An antibody Fv against a Brevundimonas ArsR family regulator

The starting design was an Fv modelled across a helix and the neighbouring strands of a DNA-binding ArsR family transcriptional regulator from Brevundimonas. Every structure here, and every gain, loss or lack of change, came from computation rather than measurement.

Target, possibly one domain of the protein: MDMAVVMMGFSALSTLSRVEILRLLAKEAPPEGMKSGDIAKKLGVAQNTLSTQLMMLSHARLVQYQRDGRSILYRVDQENLQALSDFLLKECGGEATSKPTRKAA

Starting Fv: VH: DVQLVESGGGLVQPGGSLRLSCTVSGITVSSNSFTWVRQAPGKGLEYIGYISKKGKTDYADSVKGRFTISKDTSKNTVYLQMNSLRAEDTAVYYCARPEGNLFGLALWGQGTLVTVSS VL: DIQMTQSPSTLSASVGDRVTITCQSSQNDDGDNHVSWYQQKPGKAPKLLIYWAKFLESGVPSRFSGSGSGTEFTLTISSLQPDDFATYYCAGEYEDSPLTFGQGTKLEIK

Here is the predicted structure of the unmutated complex.
């Protein structure tokens, strides 16, 4: 995973409002995603404020959109989110275990 | 690398039919969306239609009912079936798609020319 | 459906000039105004320059920039290079409307 992509992802996650958008999408969005207007209603935020946050999340590859007919639907980018999580745990979390110690019975 | 290659263009009479192909490499058509855009000689770009990852389609009003977009996963190809062709359908036809999770059509084929003339 | 009105239709400029191309949308719903900009040279497919009104596509020179919100969007080239003489299109992708292109701006050498 490219370091620039990693840094963008973590930077985007450092803001409460963007984390709240991701949590909403993860818990309440249908598999095809959720419209920005519906996201704004659920979170109680102004549409232009939400649009800015969605833009930042999309640029950081934490949210993706798809067009479904004439609808634009947003959902969590599960693949990239998983990759970012894996990077953090494997590259920054160290080794999971050391050599196991055996006790004779 | 992802590549889109259009084919199937040619000369056809008004009222005729033609099927264009967009052969895709580097990604699977079953997991991705694709857009058709055309450009009449000396004119601007015109949206034609779209097919989603799950196969849902949308069409511009100018072609709705005459054009159909479909996928063939075994040949990794997107098709544009054009029926009841008119002179105003004369254009270069492009297939295109977004890259990753971003807006905008980042990837385009080279285009294929369709000429509708008697 | 949304309309994207691009101006000017033709623009003549010299190498080194700063140029600005404007695109106006027929709707302002304060939502996600997904505007992109494309460059096209004769006989070639369009090339994406700018997405979401202001982000540069990978590999696009930094002399290109996009701005705008609401109904008015601009593409700026800060110092024209010979490779920049081409036709430019804006496009909008709005809720309940199809992807819609502007009419194009032909940028010609003076």
């Amino acid at each position: 995973m490219d370091m620039a992509v990693v840094m963008m992802g973590f930077s985007a996650l450092s803001t409460l409002s963007r984390v709240e958008i991701l949590r909403l999408l993860a818990k309440e969005a249908p598999p095809e995603g959720m419209k920005s207007g519906d996201i704004a209603k659920k979170l109680g935020v102004a549409q232009n404020t939400l649009s800015t946050q969605l833009m930042m999340l999309s640029h950081a590859r934490l949210v993706q959109y798809q067009r479904d007919g004439r609808s634009i639907l947003y959902r969590v980018d599960q693949e990239n989110l998983q990759a970012l999580s894996d990077f953090l745990l494997k590259e920054c979390g160290g080794e999971a275990t050391s050599k196991p110690t055996r006790k004779a019975a | 690398d992802v590549q889109l290659v259009e084919s199937g263009g040619g000369l056809v009479q008004p009222g005729g039919s033609l099927r264009l192909s967009c052969t895709v490499s580097g990604i699977t058509v079953s997991s991705n969306s694709f857009t058709w855009v055309r450009q009449a000689p000396g004119k601007g770009l015109e949206y034609i239609g779209y097919i989603s990852k799950k196969g849902k389609t949308d069409y511009a009003d100018s072609v709705k009912g005459r054009f159909t977009i479909s996928k063939d996963t075994s040949k990794n190809t997107v098709y544009l079936q054009m029926n009841s062709l008119r002179a105003e359908d004369t254009a270069v036809y492009y297939c295109a798609r977004p890259e990753g999770n971003l807006f905008g059509l980042a990837l385009w084929g080279q285009g294929t020319l369709v000429t509708v003339s008697s | 459906d949304i309309q994207m009105t691009q101006s000017p239709s033709t623009l003549s400029a010299s190498v080194g000039d700063r140029v600005t191309i404007t695109c106006q949308s027929s709707q302002n719903d304060d939502g996600d105004n997904h505007v992109s900009w494309y460059q096209q040279k004769p006989g070639k497919a369009p090339k994406l320059l700018i997405y979401w009104a202001k982000f540069l596509e990978s590999g696009v020179p930094s002399r290109f920039s996009g701005s705008g919100s609401g109904t008015e969007f601009t593409l700026t080239i800060s110092s024209l290079q010979p490779d920049d003489f081409a036709t430019y299109y804006c496009a909008g992708e709005y809720e309940d409307s199809p992807l819609t292109f502007g009419q194009g701006t032909k940028l010609e050498i003076k």

Numbering is sequential along each chain. Binder residues carry VH or VL, and all others belong to the target.

CDR-L2 lay against the helix bearing Met55, Ser58 and His59, with CDR-L1 beside Ser51. CDR-H3 reached the strands, where VH Phe103 rested on Tyr65 and Ile72. CDR-H2 and CDR-L3 flanked the hairpin running from Arg67 to Ile72, and acidic binder residues paired with Lys35, Arg67 and Arg70. Each mutant was compared with the incumbent, the best design up to that point.

1. VH p.Pro98Phe left predicted affinity about the same. The CDR-H3 proline had no steady target contact, whereas the phenylalanine leaned against Tyr65. VH Gly100 also gained a backbone hydrogen bond to Tyr65, but VH Asn101 lost its packing with Gln64, so gains and losses may have cancelled.

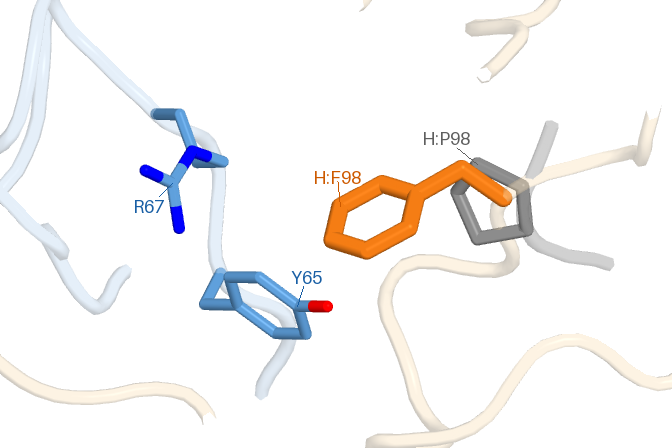
VH p.Pro98Phe near Tyr65 and Arg67, with the old side chain gray, the new one orange and target residues blue. Each close-up shows one of several predicted models, with close polar atoms joined by dashes; the text follows the consensus of the predictions, so the two can differ.

2. The mutant combining VH p.Asn101Met and VL p.Asp96Tyr was predicted to bind more weakly. The CDR-H3 asparagine had lain against Gln64 and hydrogen-bonded to Asp77, a bond methionine's side chain cannot supply. The CDR-L3 aspartate had bonded backbone to backbone with Arg70. The mutant could not be placed reliably, and neither mutation could be singled out.

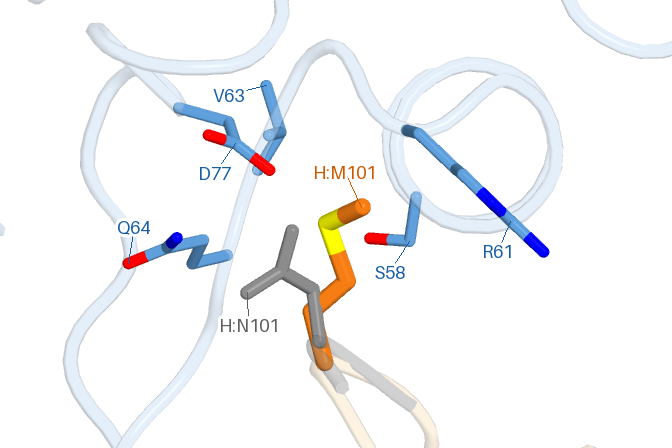
VH p.Asn101Met beside Ser58, Arg61, Val63, Gln64 and Asp77.

3. With VL p.Glu93Tyr and VL p.Glu95Ser, predicted affinity decreased. VL Glu93 had formed a salt bridge with Arg67 and a hydrogen bond with Tyr65, while VL Glu95 had paired with Lys35 and bonded to the Ile72 backbone. No dependable pose emerged, but stripping negative charge from CDR-L3 opposite basic residues was a plausible cause.

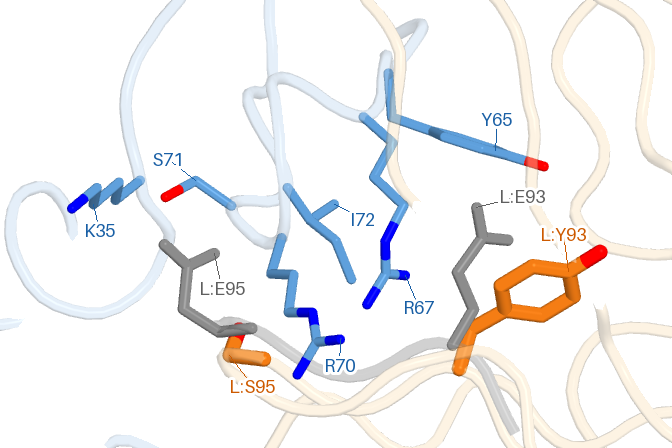
VL p.Glu93Tyr and VL p.Glu95Ser with Lys35, Tyr65, Arg67, Arg70, Ser71 and Ile72.

4. Together, VH p.Leu102Arg and VL p.Asp32Asn made no appreciable difference by the score. The asparagine kept the aspartate's hydrogen bond to Ser51, suggesting that this contact needed no charge. The CDR-H3 leucine had only grazed Ser58, His59 and Tyr65; the arginine bonded to Tyr65 through its backbone but brought positive charge near Arg61. VL Glu93 lost its bond to Tyr65.

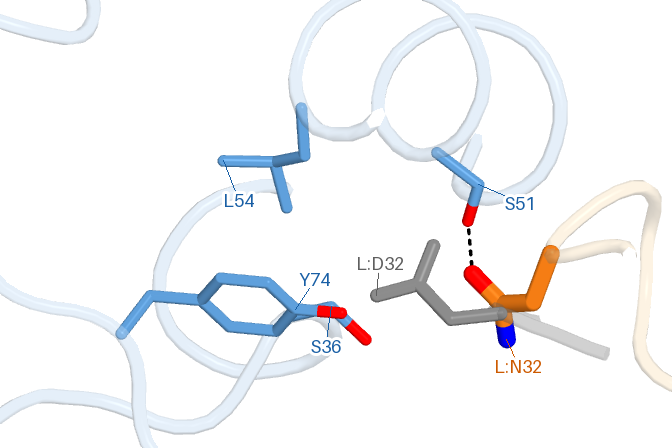
VL p.Asp32Asn among Ser36, Ser51, Leu54 and Tyr74.

5. VH p.Asp58Pro with VL p.Asp30Glu gave a poorer predicted binder. VH Asp58 in CDR-H2 had nestled against Gly69 and formed a salt bridge with Arg70, while VL Asp30 merely brushed Gln47, Asn48 and Ser51. Proline removes both a charge and a backbone NH, making it the likelier suspect, though the pairing and an uncertain pose left this unresolved.

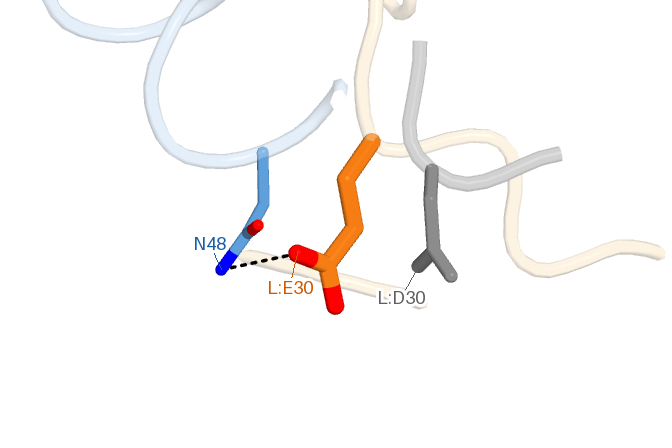
VL p.Asp30Glu near Asn48.

6. On its own, VL p.Glu95Leu made the modelled interface deteriorate. The glutamate had fitted against Lys35 and Ser71, its carboxylate complementing the lysine. Leucine offers similar bulk without charge or side-chain hydrogen bonding. Although the new contacts could not be established, this result and mutant 3 both suggested that the site favoured an acid.

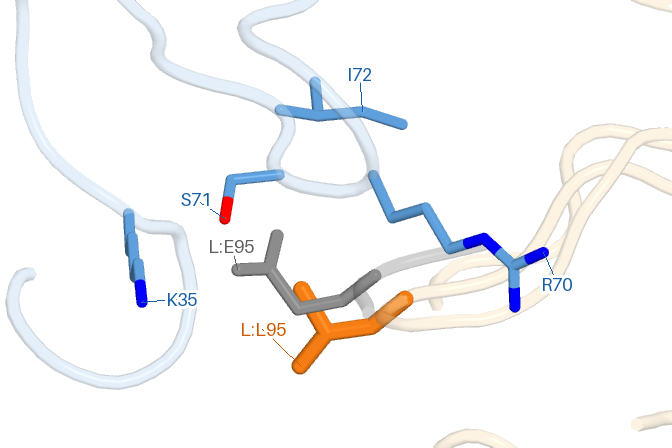
VL p.Glu95Leu with Lys35, Arg70, Ser71 and Ile72.

7. The pair VH p.Tyr50Arg and VL p.Tyr94Glu was inferior by the score. Both tyrosines had engaged Arg67: the VH residue lay against it and hydrogen-bonded to its backbone, and the VL residue bonded to it through its own backbone. Setting one arginine beside another may have been repulsive, but no trustworthy pose was available and the mutations were not separated.

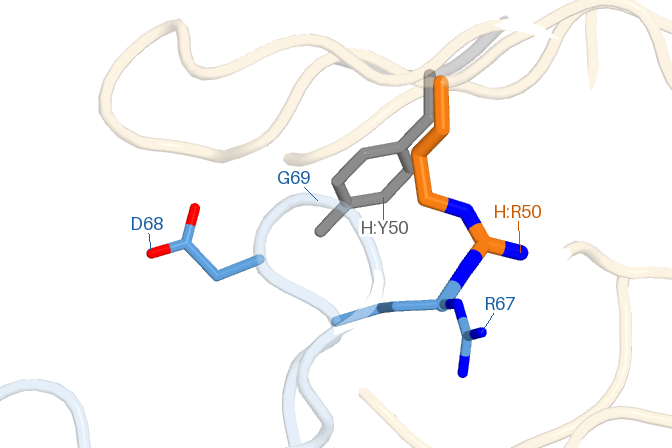
VH p.Tyr50Arg beside Arg67, Asp68 and Gly69.

8. VL p.Asp32Trp was predicted to bind more weakly, and its placement was uncertain. Aspartate here had hydrogen-bonded to Ser51, as had asparagine in mutant 4. This part of CDR-L1 therefore seemed to suit a short polar side chain, with an indole probably too large to preserve the arrangement.

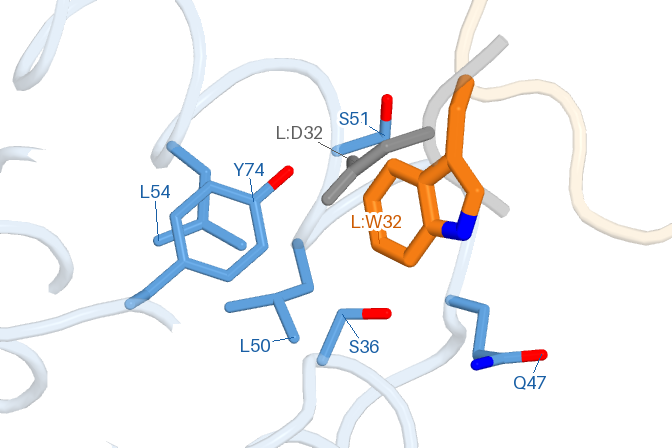
VL p.Asp32Trp among Ser36, Gln47, Leu50, Ser51, Leu54 and Tyr74.

9. Predicted affinity increased with VL p.Asp30Ser, which was carried forward as the new incumbent. The aspartate had skimmed Gln47, Asn48 and Ser51, and the serine stayed just within reach of Gln47 and Asn48. VL His34 lost its packing with Ile72. These contacts did not explain the gain; perhaps a small neutral residue was easier to accommodate than an acid with no charged partner.

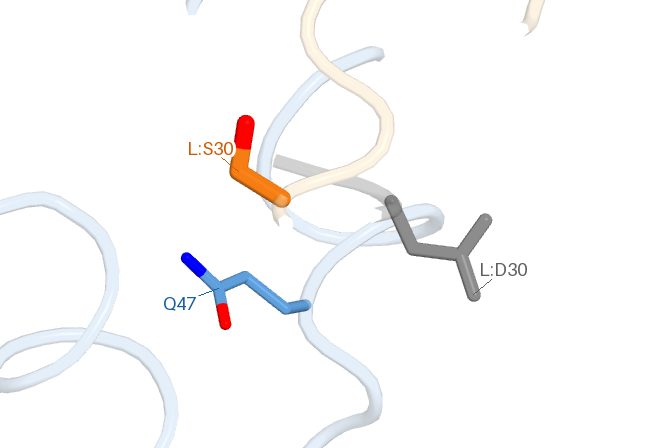
VL p.Asp30Ser next to Gln47.

10. VL p.Tyr94Phe was predicted to bind about as tightly as the incumbent. The tyrosine's backbone bond to Arg67 disappeared and the phenylalanine made only glancing contact with Arg70 and Ile72, while VL His34 settled back against Ile72. The hydroxyl appeared dispensable, but removing it brought no advantage.

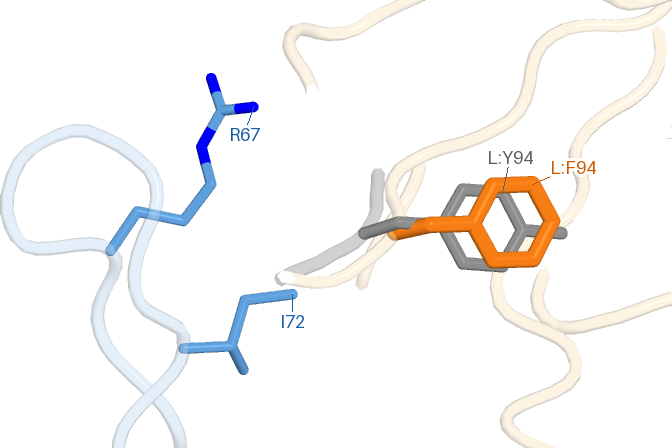
VL p.Tyr94Phe with Arg67 and Ile72.

11. The modelled interface deteriorated with VL p.Gly31Glu. In the incumbent this CDR-L1 glycine had only a faint contact with Ser51, and the mutant yielded no reliable pose, so contacts said little. The loop may have depended on glycine's compactness or backbone freedom.

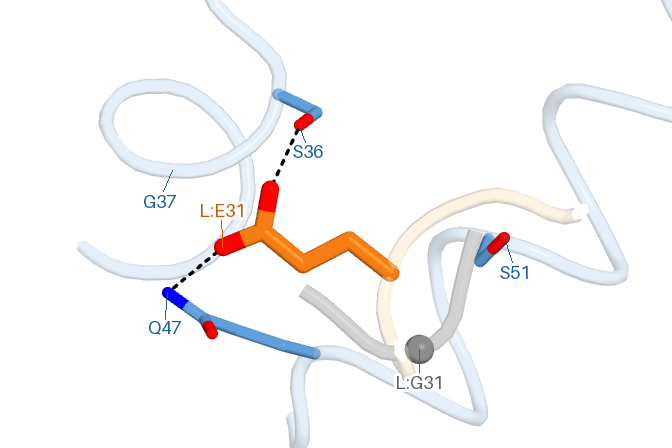
VL p.Gly31Glu near Ser36, Gly37, Gln47 and Ser51.

12. Combining VL p.Phe55Met with VL p.Asp96Tyr decreased predicted affinity sharply. The CDR-L2 phenylalanine had covered Met55 and His59 on the target helix, where a flat ring probably fitted better than a flexible chain. However, the mutation of VL Asp96, the backbone partner of Arg70, had also featured in mutant 2. With the pose unresolved, either could have contributed.

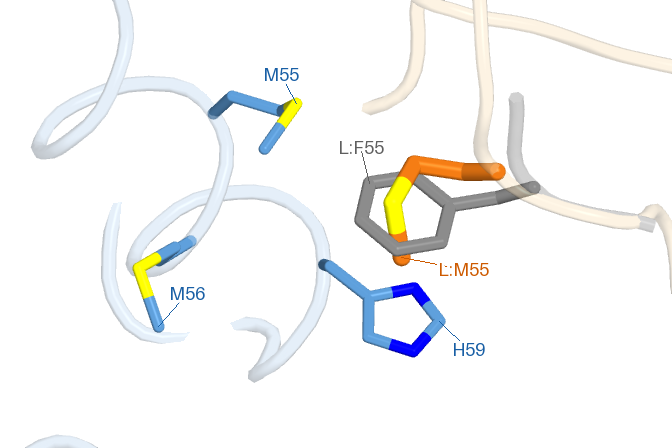
VL p.Phe55Met facing Met55, Met56 and His59.

13. VH p.Leu102Val plus VL p.Gly31Ile produced a poorer predicted binder, with no convincing placement. The leucine's backbone had hydrogen-bonded to Tyr65 in the incumbent, and the glycine had just reached Ser51. Both replacements are beta-branched and could have constrained their loops. The result agreed with mutant 11 in favouring VL Gly31, without clearing the valine.

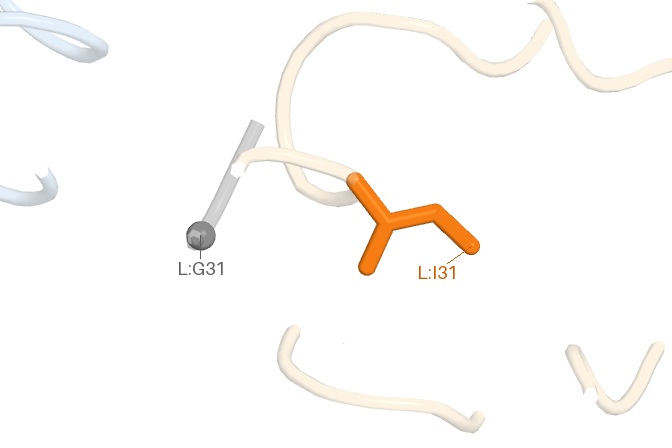
VL p.Gly31Ile laid onto the earlier design's pose, with no target residue close enough to be drawn.

14. The mutant carrying VH p.Tyr50Asn and VH p.Asn101His was predicted to bind more tightly and became the incumbent. Where VH Asn101 had rested on Gln64, the histidine lay against Arg61, hydrogen-bonded to it and made a backbone bond to Ser58. VH Asn50 gave up the tyrosine's bond and most of its contact with Arg67, but VH Ser52 now bonded to Asp68 and VH Lys56 met Gly69. The smaller residue may have let CDR-H2 settle onto the hairpin, though this pair alone could not apportion the credit.

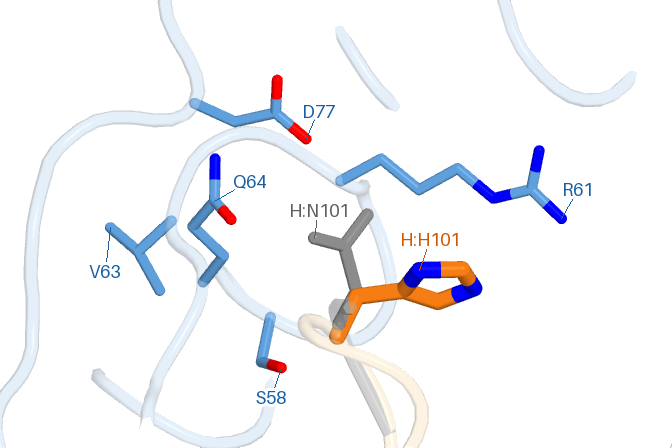
VH p.Asn101His beside Ser58, Arg61, Val63, Gln64 and Asp77.

15. VH p.Lys53Asn together with VH p.Gly104Val was far inferior by the score. The CDR-H2 lysine had sat near the like-charged Arg75, and the CDR-H3 glycine had scarcely met Tyr65. Those contacts did not account for so large a loss, and the mutant's pose was unreliable. Valine may have distorted CDR-H3, or the lysine's reach may have mattered.

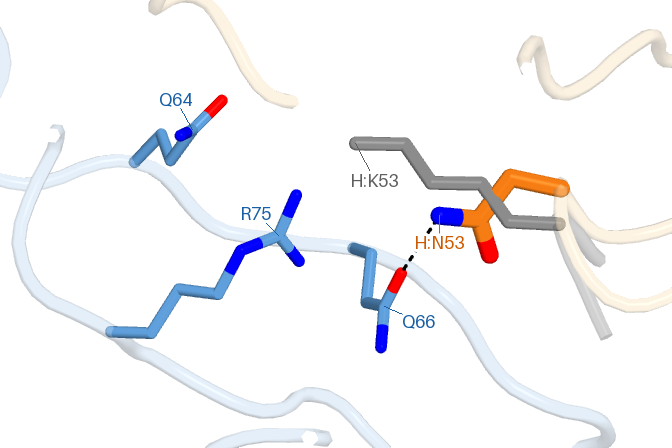
VH p.Lys53Asn near Gln64, Gln66 and Arg75.

16. With VH p.Lys54Arg and VH p.Glu99Asp, the modelled interface improved, and both were carried forward. The CDR-H2 lysine had paired with Glu32; arginine, with its broader charged group, bridged Glu32 and Asp68. The CDR-H3 glutamate had brushed Tyr65, whereas the aspartate made no steady contact. VH Lys53 gained hydrogen bonds to Gln64 and Gln66, and VH His101 came against Gln64. The arginine offered the more obvious explanation, but was not tested alone.

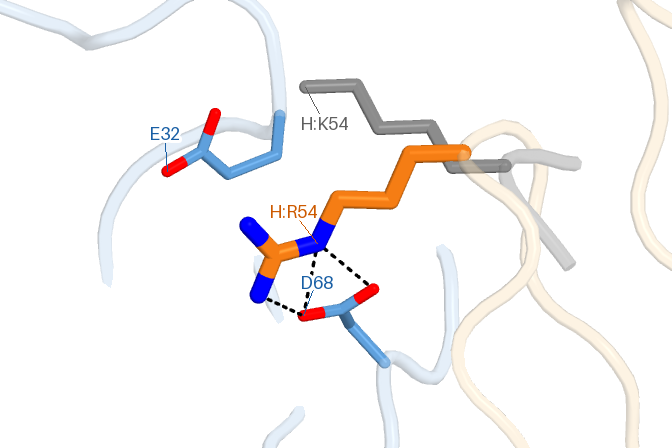
VH p.Lys54Arg with Glu32 and Asp68.

17. The reversion VH p.Asn50Tyr decreased predicted affinity. The asparagine had by now settled against Arg67; tyrosine kept that contact and recovered its bond to the Arg67 backbone. Yet VH Ser52 lost its hold on Asp68, and VH Lys53 its backbone bond to Gln66. This isolated a benefit of asparagine in this background and suggested that the larger side chain displaced the rest of the loop.

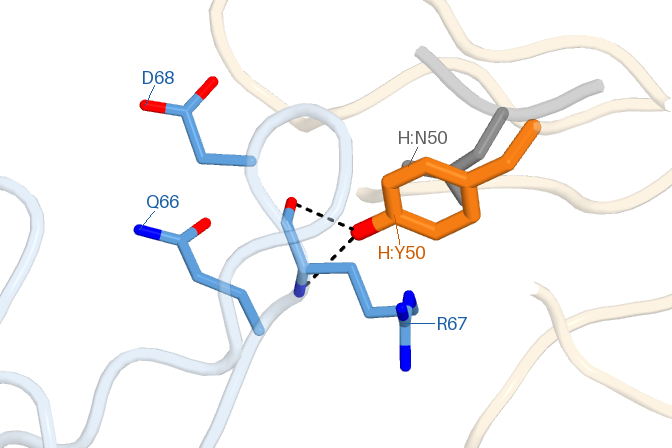
VH p.Asn50Tyr with Gln66, Arg67 and Asp68.

The best design overall was mutant 16, carrying VH p.Tyr50Asn, VH p.Lys54Arg, VH p.Glu99Asp, VH p.Asn101His and VL p.Asp30Ser. It was a far better predicted binder than the starting Fv, although confidence in its modelled interface was only moderate.

Final Fv: VH: DVQLVESGGGLVQPGGSLRLSCTVSGITVSSNSFTWVRQAPGKGLEYIGNISKRGKTDYADSVKGRFTISKDTSKNTVYLQMNSLRAEDTAVYYCARPDGHLFGLALWGQGTLVTVSS VL: DIQMTQSPSTLSASVGDRVTITCQSSQNDSGDNHVSWYQQKPGKAPKLLIYWAKFLESGVPSRFSGSGSGTEFTLTISSLQPDDFATYYCAGEYEDSPLTFGQGTKLEIK

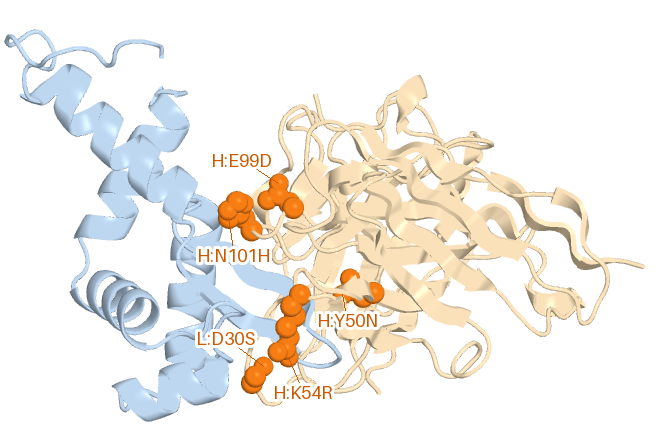
The final complex, with the target pale blue, the binder pale orange and side chains that differ from the start as orange spheres.

Against this target, the predictions favoured matching charges around the hairpin. Acids at VL Glu95, VL Glu93 and VH Asp58 met Lys35, Arg67 and Arg70 respectively, with the most direct evidence for VL Glu95. The acidic patch of Glu32 and Asp68 suited VH Arg54. Compact, polar VH Asn50 appeared to let VH Ser52 and VH Lys53 reach the hairpin, while VH His101 supplied a polar ring that ended up against Arg61 and Gln64, bonded to Asp77.

Aromatic residues covered the less polar surfaces: VL Trp52 and VL Phe55 over Met55, and VH Phe103 over Tyr65, Ile72 and Tyr74, although none was tested individually. Near Gln47 and Ser51, the predictions favoured a small-sided CDR-L1, with VL Ser30, VL Gly31 and a short hydrogen-bonding residue at VL position 32.

They argued against bulk at VL positions 31 and 32 or VH position 50, and against neutralising the CDR-L3 acids. Changes to VL Phe55, VL Asp96, VH Lys53 and VH Gly104 also warranted caution, since the largest predicted losses came from paired mutations at those positions.